# Reading a nanobody interface, swap by swap

The target is a response regulator receiver domain-containing protein from Ekhidna.

Target sequence: MKKRIVLIDDDKQTNFLNKLTIERSNVVDEVVIFSSPLEALDYLNKRPDEEKGSLILLDINMPVMDGWEFLRLYATKNQNKAVDKVVMLTSSIDPRDQKLAEENVLVSDLKFKPLSLRMINEIVKLLLK

Starting nanobody, numbered sequentially along the chain: ELQLVESGGGLVQAGGSLTVSCAASGFIPYVDVEGWSRQAPGKERELVAAISRSGSTDYADTVKGRFTISRDNAKNTLYLQMNSLKPEDTAMYYCAKFVITEDGVDIYWGQGTQVTVSG

This is the structural model for those sequences.
Amino acid sequence: MKKRIVLIDDDKQTNFLNKLTIERSNVVDEVVIFSSPLEALDYLNKRPDEEKGSLILLDINMPVMDGWEFLRLYATKNQNKAVDKVVMLTSSIDPRDQKLAEENVLVSDLKFKPLSLRMINEIVKLLLK
Amino acid sequence: ELQLVESGGGLVQAGGSLTVSCAASGFIPYVDVEGWSRQAPGKERELVAAISRSGSTDYADTVKGRFTISRDNAKNTLYLQMNSLKPEDTAMYYCAKFVITEDGVDIYWGQGTQVTVSG
């Protein structure tokens, strides 16, 4: 089965570095990157069935539409949301974000940016379930 | 210890061109990404161009089509060709090397070279 990561982060530098870390780990078949949460929603809503079941790495702190609002919109418009795995990314400790991640049934984990090789090897296991 | 020294900065008129370079010396680790960041007074440092080990490049939208990153691995030198310069390109330009590790990303910075674009 094709393993895919979808990176959603408004910071293009972070996306570039995270893409390279994922590629260096060599644990997935494809990385799809969005710096616009609206473009990411459009992509996720229009995916063919064979592209569903992705690991979504979702930045919390984005301007205009943060990661929590993104996730809310994703959940209402994506018929196959139960097959994707969502990991929230954050740049700092905020107890409110940790509590929100624990309470949201769509969220599998919360991780600190930037991605490390250890981190990507851990979270890709979510795709084995 | 890895040392990064930028050169080639200076004063240039709007619409002009300038090349900055970054020479690496000392112990050079396995580098995953090399790039150029800039910082204008009162602004955050912005990565404007990057090149991966495999040669894949990425540019900030504000410089795309005007700036070209390249490197000479034999000389351990990274270049940024800047064309069609604008006053808003005025900044201190830093080269950077990024090393991806098990625990994160290590970033090595140079001292910077000033680019000033007069309008």
């Amino acid at each position: 089965m094709k393993k895919r990561i979808v990176l959603i982060d408004d910071d293009k530098q972070t996306n570039f570095l995270n893409k390279l870390t994922i590629e260096r780990s060599n644990v997935v078949d494809e990385v799809v990157i969005f710096s616009s949460p609206l473009e990411a929603l459009d992509y996720l809503n229009k995916r063919p069935d064979e592209e569903k079941g992705s690991l979504i790495l979702l930045d919390i702190n984005m301007p205009v539409m943060d990661g929590w609002e993104f996730l809310r919109l994703y959940a209402t418009k994506n018929q196959n949301k139960a097959v994707d795995k969502v990991v929230m990314l954050t740049s700092s400790i905020d107890p409110r974000d940790q509590k929100l991640a624990e309470e949201n049934v769509l969220v599998s984990d919360l991780k600190f940016k930037p991605l490390s090789l250890r981190m990507i090897n851990e979270i890709v296991k979510l795709l084995l379930k | 210890e890895l040392q990064l020294v930028e050169s080639g900065g200076g004063l240039v008129q709007a619409g002009g061109s300038l090349t900055v370079s970054c020479a690496a010396s000392g112990f050079i680790p396995y580098v995953d990404v090399e790039g150029w960041s800039r910082q204008a007074p009162g602004k955050e440092r912005e990565l404007v161009a990057a090149i991966s080990r495999s040669g894949s490049t990425d540019y900030a939208d504000t410089v795309k089509g005007r700036f070209t990153i390249s490197r000479d691995n034999a000389k351990n030198t990274l270049y940024l060709q800047m064309n069609s310069l604008k006053p808003e390109d005025t900044a201190m330009y830093y080269c950077a090397k990024f090393v991806i590790t098990e625990d994160g990303v290590d970033i090595y910075w140079g001292q910077g070279t000033q680019v000033t674009v007069s309008g």

All structures here are predicted, and every binding outcome is computed from their interfaces rather than measured.

## 1. D58F

What happens when the binder's Asp58, in CDR2, becomes phenylalanine? The mutant ranks far higher and becomes the working design. Aspartate rests against only the target's Phe16, whereas the ring also reaches Lys12 and Gln13. This helical patch probably suits a broad nonpolar side chain better than a short charged one, even though binder Val33, Ala50 and Phe98 lose some packing.

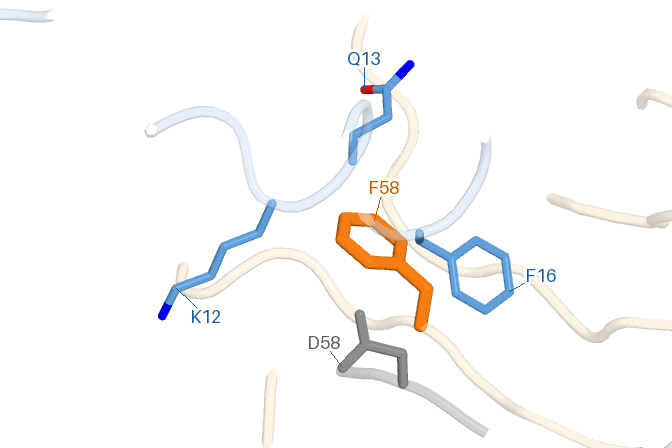
D58F beside Lys12, Gln13 and Phe16, with the old side chain gray, the new one orange and target residues blue. Dashes in these pictures mark polar contacts in a single prediction; the description keeps to bonds found in a majority of the models.

## 2. Y30D + F58Q

How does aspartate at CDR1 position 30 fare alongside glutamine at 58? Predicted binding is far weaker, so neither is kept. Position 30 lets go of the target's Arg24, and the polar Gln58 holds Phe16 but not Lys12 or Gln13. This mutant alone cannot separate the two losses.

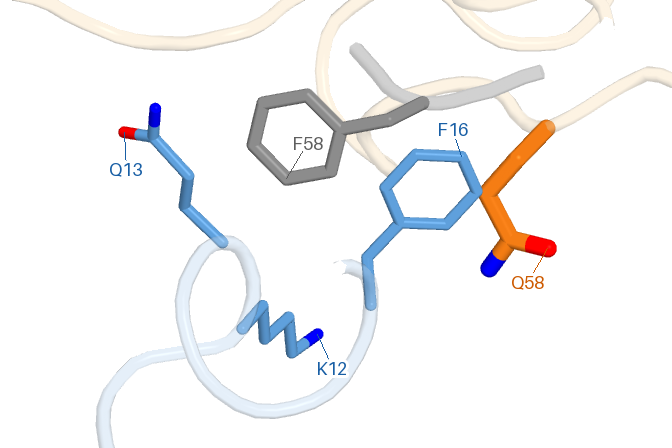
F58Q with the target's Lys12, Gln13 and Phe16.

## 3. S52G

What if Ser52 in CDR2 is trimmed to glycine? The mutant ranks lower, and serine stays. Serine sits against the target's Leu20, while glycine only grazes Leu20 and Phe16. The small side chain may fill a useful space, or glycine may loosen the loop.

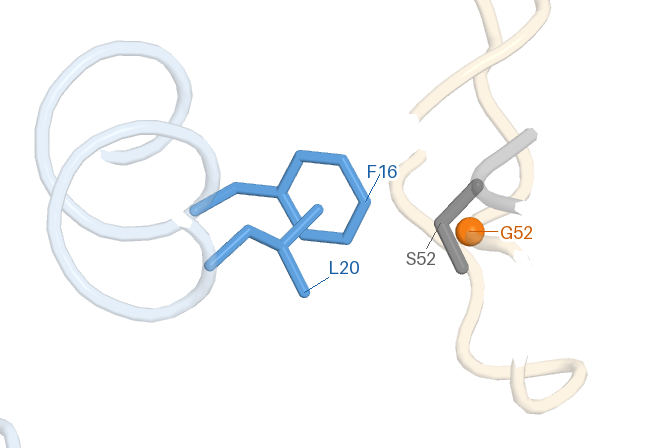
S52G near the target's Phe16 and Leu20.

## 4. S56T + F58D

Where does threonine at 56, paired with a return to aspartate at 58, leave the design? It comes out far behind in the prediction and is set aside. Asp58 again meets only the target's Phe16, and Thr56 loses serine's faint touch on that residue. Binder Ser52 also leaves target Leu20. Given the first mutant, losing the ring is the likeliest cause.

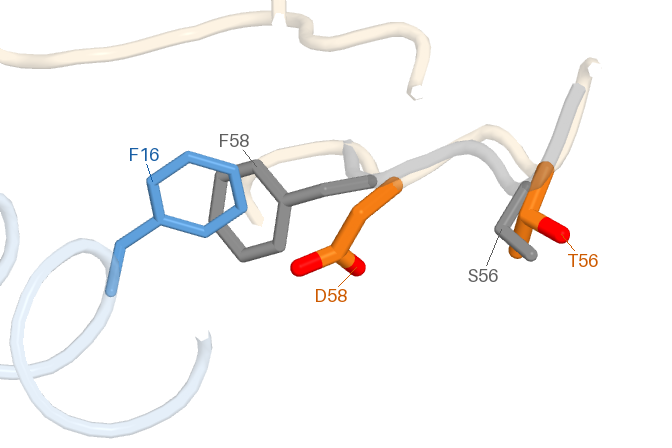
S56T + F58D by the target's Phe16, with the old binder laid onto the new pose.

## 5. F58L

How does leucine compare with phenylalanine at 58? The two rank about level, and Phe58 remains. Leucine covers the same target residues, Lys12, Gln13 and Phe16, which suggests that nonpolar bulk matters more here than aromaticity.

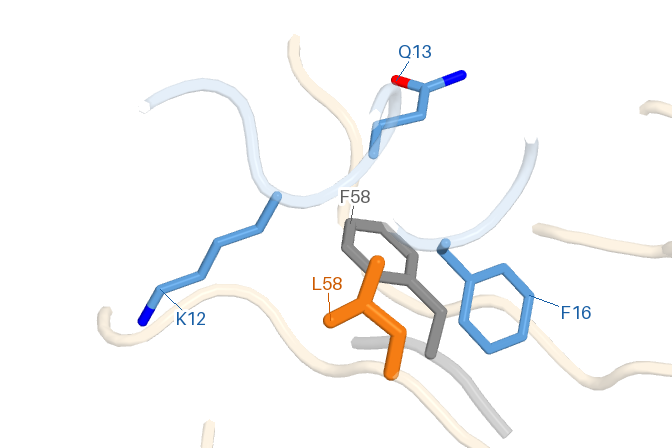
F58L with the target's Lys12, Gln13 and Phe16.

## 6. G104H

What does histidine do in place of Gly104 in CDR3? Predicted binding is weaker, so glycine is retained. Glycine skims the target's loop at Leu115 and Ser116, and histidine skims only Ser116. Nearby, binder Thr101 loses its backbone hydrogen bond to target Leu117, so a side chain at 104 may disturb how the loops align.

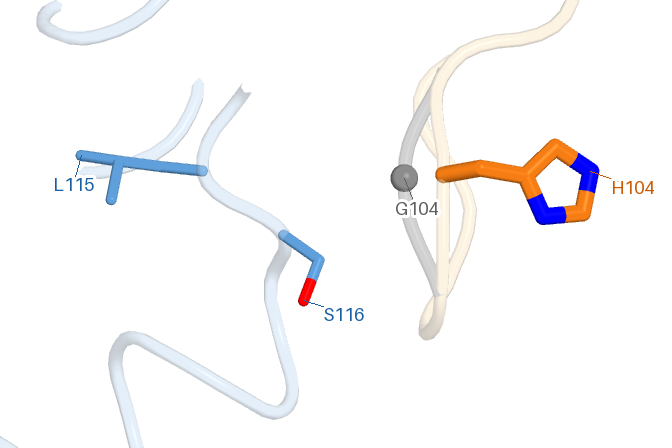
G104H near the target's Leu115 and Ser116.

## 7. Y30N

What follows from swapping Tyr30 for asparagine? The ranking hardly moves, and the working design keeps tyrosine. Its ring lies against the target's Arg24, whereas asparagine finds no lasting partner. That contact appears to contribute little.

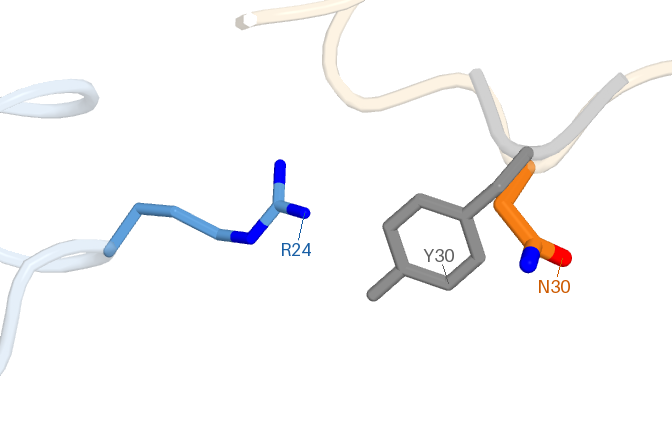
Y30N beside the target's Arg24.

## 8. F58N + D103N

And if asparagine goes in at both 58 and 103? This mutant ranks far lower and is dropped. Small, polar Asn58 keeps only Phe16 of the target's patch. In CDR3, Asp103's salt bridge to target Arg118 becomes a hydrogen bond from a neutral amide. Both may cost something, though the shrunken contact at 58 echoes aspartate and glutamine there.

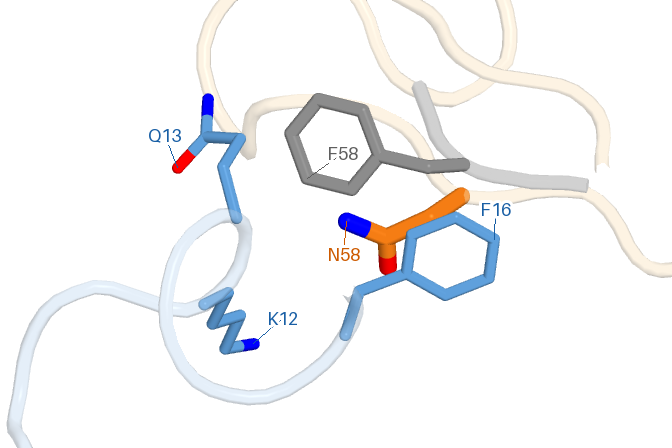
F58N with the target's Lys12, Gln13 and Phe16.

## 9. Y30E

How does glutamate do at position 30? Predicted binding is essentially unchanged, and Tyr30 stays. An acid could in principle pair with the target's Arg24, but Glu30 gives up tyrosine's contact without forming a stable one of its own.

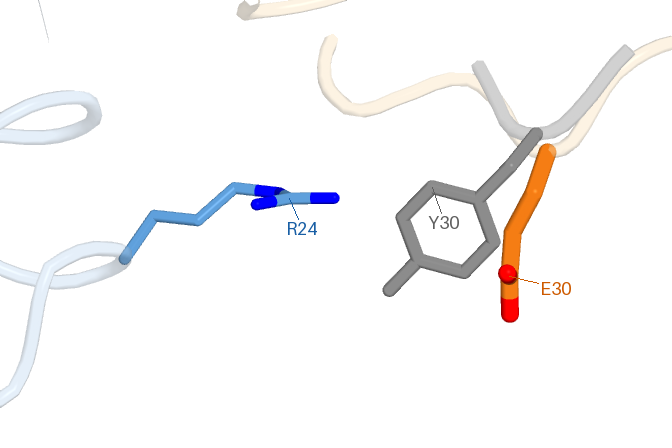
Y30E beside the target's Arg24.

## 10. Y30D + T101L

What comes of aspartate at 30 together with leucine at CDR3 position 101? The pair falls behind in the prediction and is not adopted. Asp30 loses the target's Arg24, and Leu101 merely brushes target Leu117, where threonine makes a backbone-to-backbone hydrogen bond. Since other swaps at 30 are tolerated, the likelier cause is leucine shifting the backbone at 101.

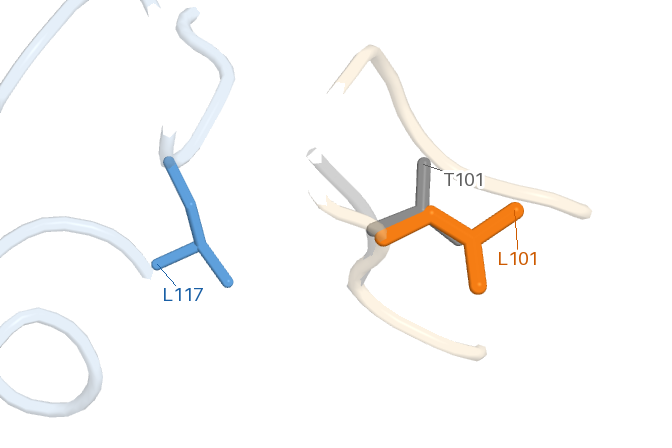
T101L next to the target's Leu117.

## 11. V105I

What is the effect of lengthening Val105 in CDR3 to isoleucine? The mutant ranks higher and becomes the working design. Valine has no consistent contact with the target, while isoleucine reaches Leu17. The added carbon plausibly closes a gap between nonpolar side chains.

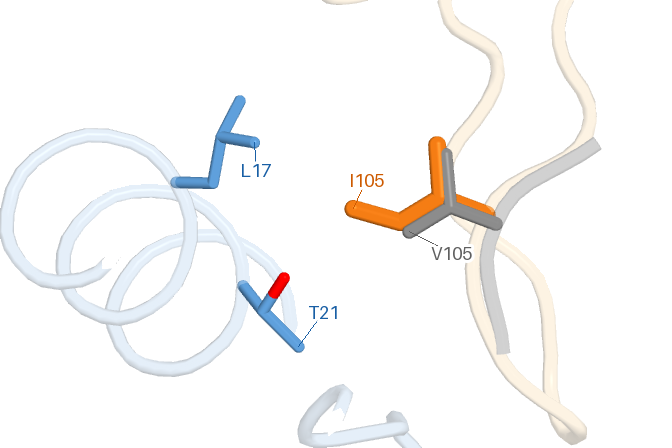
V105I with the target's Leu17 and Thr21.

## 12. S54G

What if Ser54 in CDR2 becomes glycine? The prediction is much the same, and serine is kept. Neither residue engages the target steadily, which may be why this swap matters less than the same one at 52.

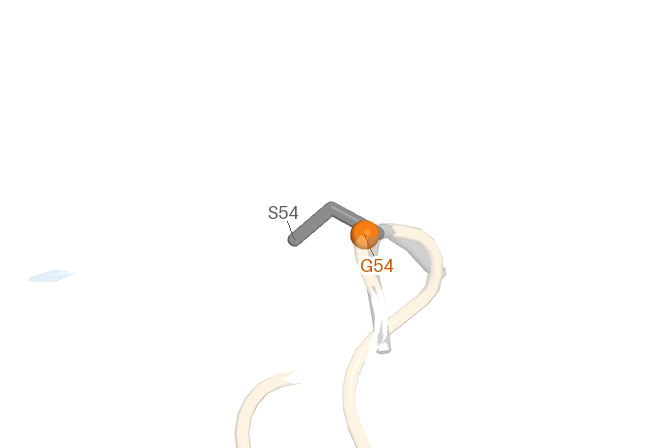
S54G, with no target residue close enough to be drawn.

## 13. F98G + I107T

How does CDR3 respond to glycine at 98 and threonine at 107? The mutant comes out ahead in the prediction, and both swaps join the working design. Neither position has a persistent target contact before or after, so direct contacts do not explain the gain. Elsewhere, binder Val33 meets target Leu20, and binder Glu102 gains a hydrogen bond to the backbone of target Arg118. The loops may settle differently, but neither swap can be credited alone.

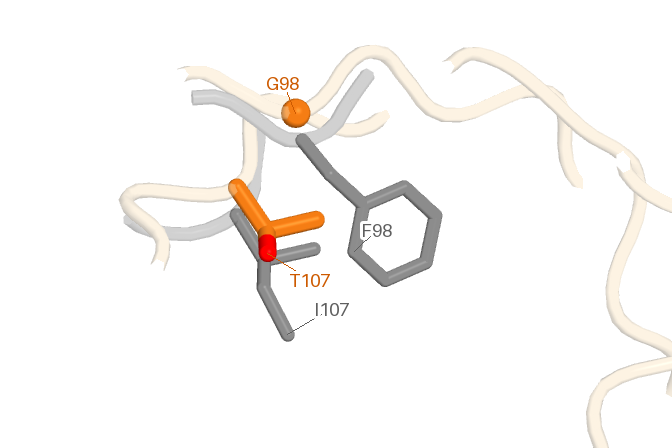
F98G + I107T, with no target residue near enough to be drawn.

## 14. S52F + G104N

What about phenylalanine at 52 with asparagine at 104? Predicted binding is far weaker, and both are discarded. Beforehand, Ser52 lies against the target's Leu20 and Gly104 skims its Leu115 and Ser116. The mutant cannot be placed reliably on the target, so its contacts are unknown. Crowding at these formerly small residues is only a possibility.

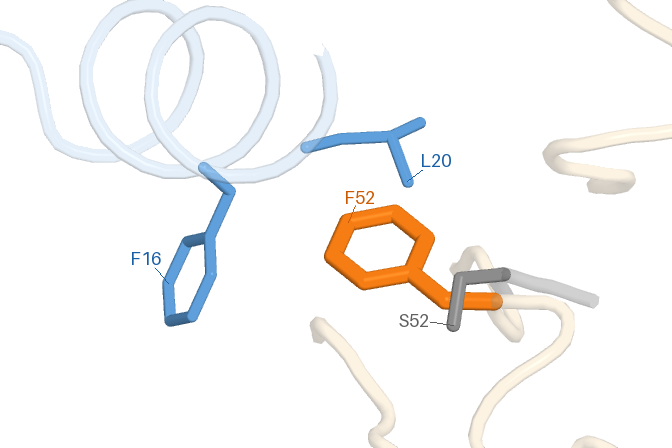
S52F near the target's Phe16 and Leu20.

## 15. Y30H

How does histidine compare with tyrosine at 30? It ranks about the same, leaving the working design as it is. Like asparagine and glutamate, histidine gives up the contact with target Arg24 at no evident cost.

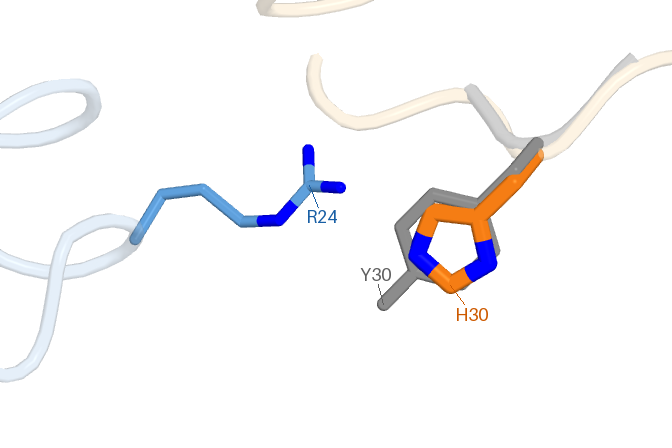
Y30H beside the target's Arg24.

## 16. T101F + G104N

What happens with phenylalanine at 101 and asparagine at 104? The mutant ranks lower and is not carried forward. Phe101 lacks threonine's backbone bond to target Leu117, and Asn104 loses glycine's light touch on the target loop. Binder Glu102 trades a backbone bond with Ser116 for one with Leu117, while binder Ile105 leaves target Leu17. CDR3 seems to slip, through either swap or both.

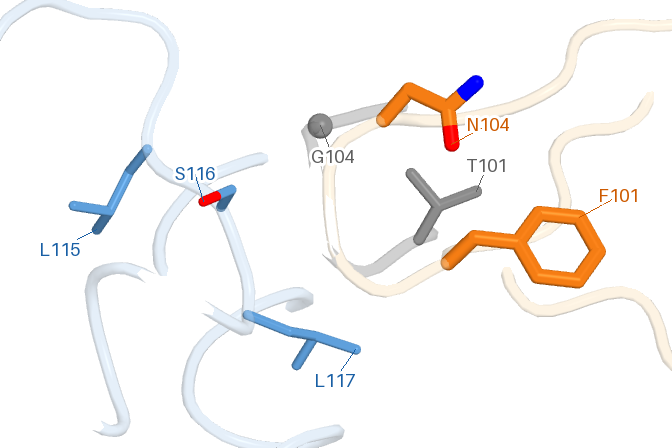
T101F + G104N with the target's Leu115, Ser116 and Leu117.

## 17. F58Y + E102D

Where do tyrosine at 58 and aspartate at CDR3 position 102 land? They are roughly even with the working design, which stays in place. Tyr58 covers the target's Lys12, Gln13 and Phe16 as phenylalanine does. Asp102 keeps the backbone bonds to target Ser116 and Arg118, with packing against Arg118 replacing glutamate's side-chain hydrogen bond. Similar chemistry probably preserves the fit.

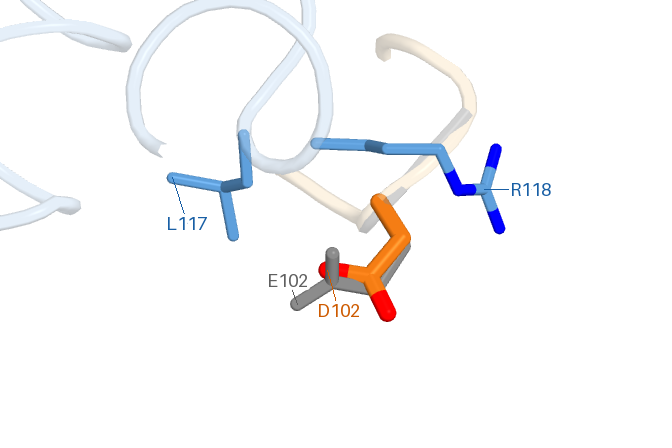
E102D beside the target's Leu117 and Arg118.

## What this target wants

The best design overall carries D58F + F98G + V105I + I107T. It ranks far higher than the start, and its interface is predicted with confidence.

Final sequence: ELQLVESGGGLVQAGGSLTVSCAASGFIPYVDVEGWSRQAPGKERELVAAISRSGSTFYADTVKGRFTISRDNAKNTLYLQMNSLKPEDTAMYYCAKGVITEDGIDTYWGQGTQVTVSG

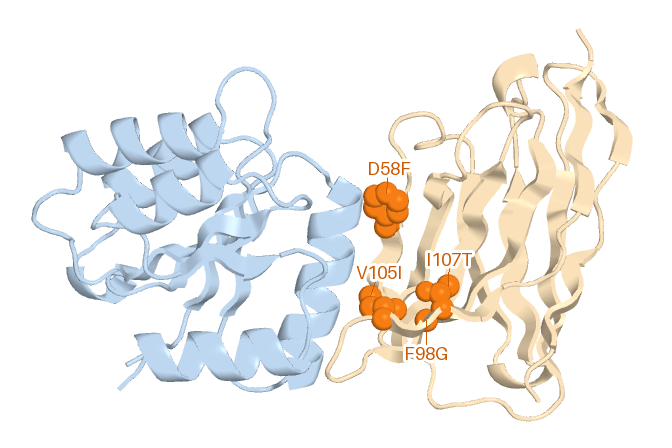
The final complex, with the target pale blue, the binder pale orange and side chains that differ from the start as orange spheres.

Along the target's helix, the predictions favor a large, mostly nonpolar side chain at binder position 58, spanning Lys12, Gln13 and Phe16. Phenylalanine and leucine both serve, as tyrosine appears to, while every mutant with aspartate, asparagine or glutamine there ranks far lower. They also favor isoleucine at 105 against target Leu17 and serine at 52 against target Leu20.

Along the target's loop, they favor a CDR3 that keeps the backbone bonds from Thr101 and an acidic residue at 102 to Ser116, Leu117 and Arg118. Bulky residues at 101 and replacements for Gly104 look best avoided, and Gly98 with Thr107 is favored as a pair.

Binder Ile100 lies among the target's Leu20, Thr21, Arg24 and Leu117, and binder Asp32, Asp61 and Asp103 form salt bridges with target Arg24, Lys12 and Arg118, respectively. These seem worth keeping, though no mutant tests any of them alone. The predictions are largely indifferent to the single swaps tried at binder positions 30 and 54.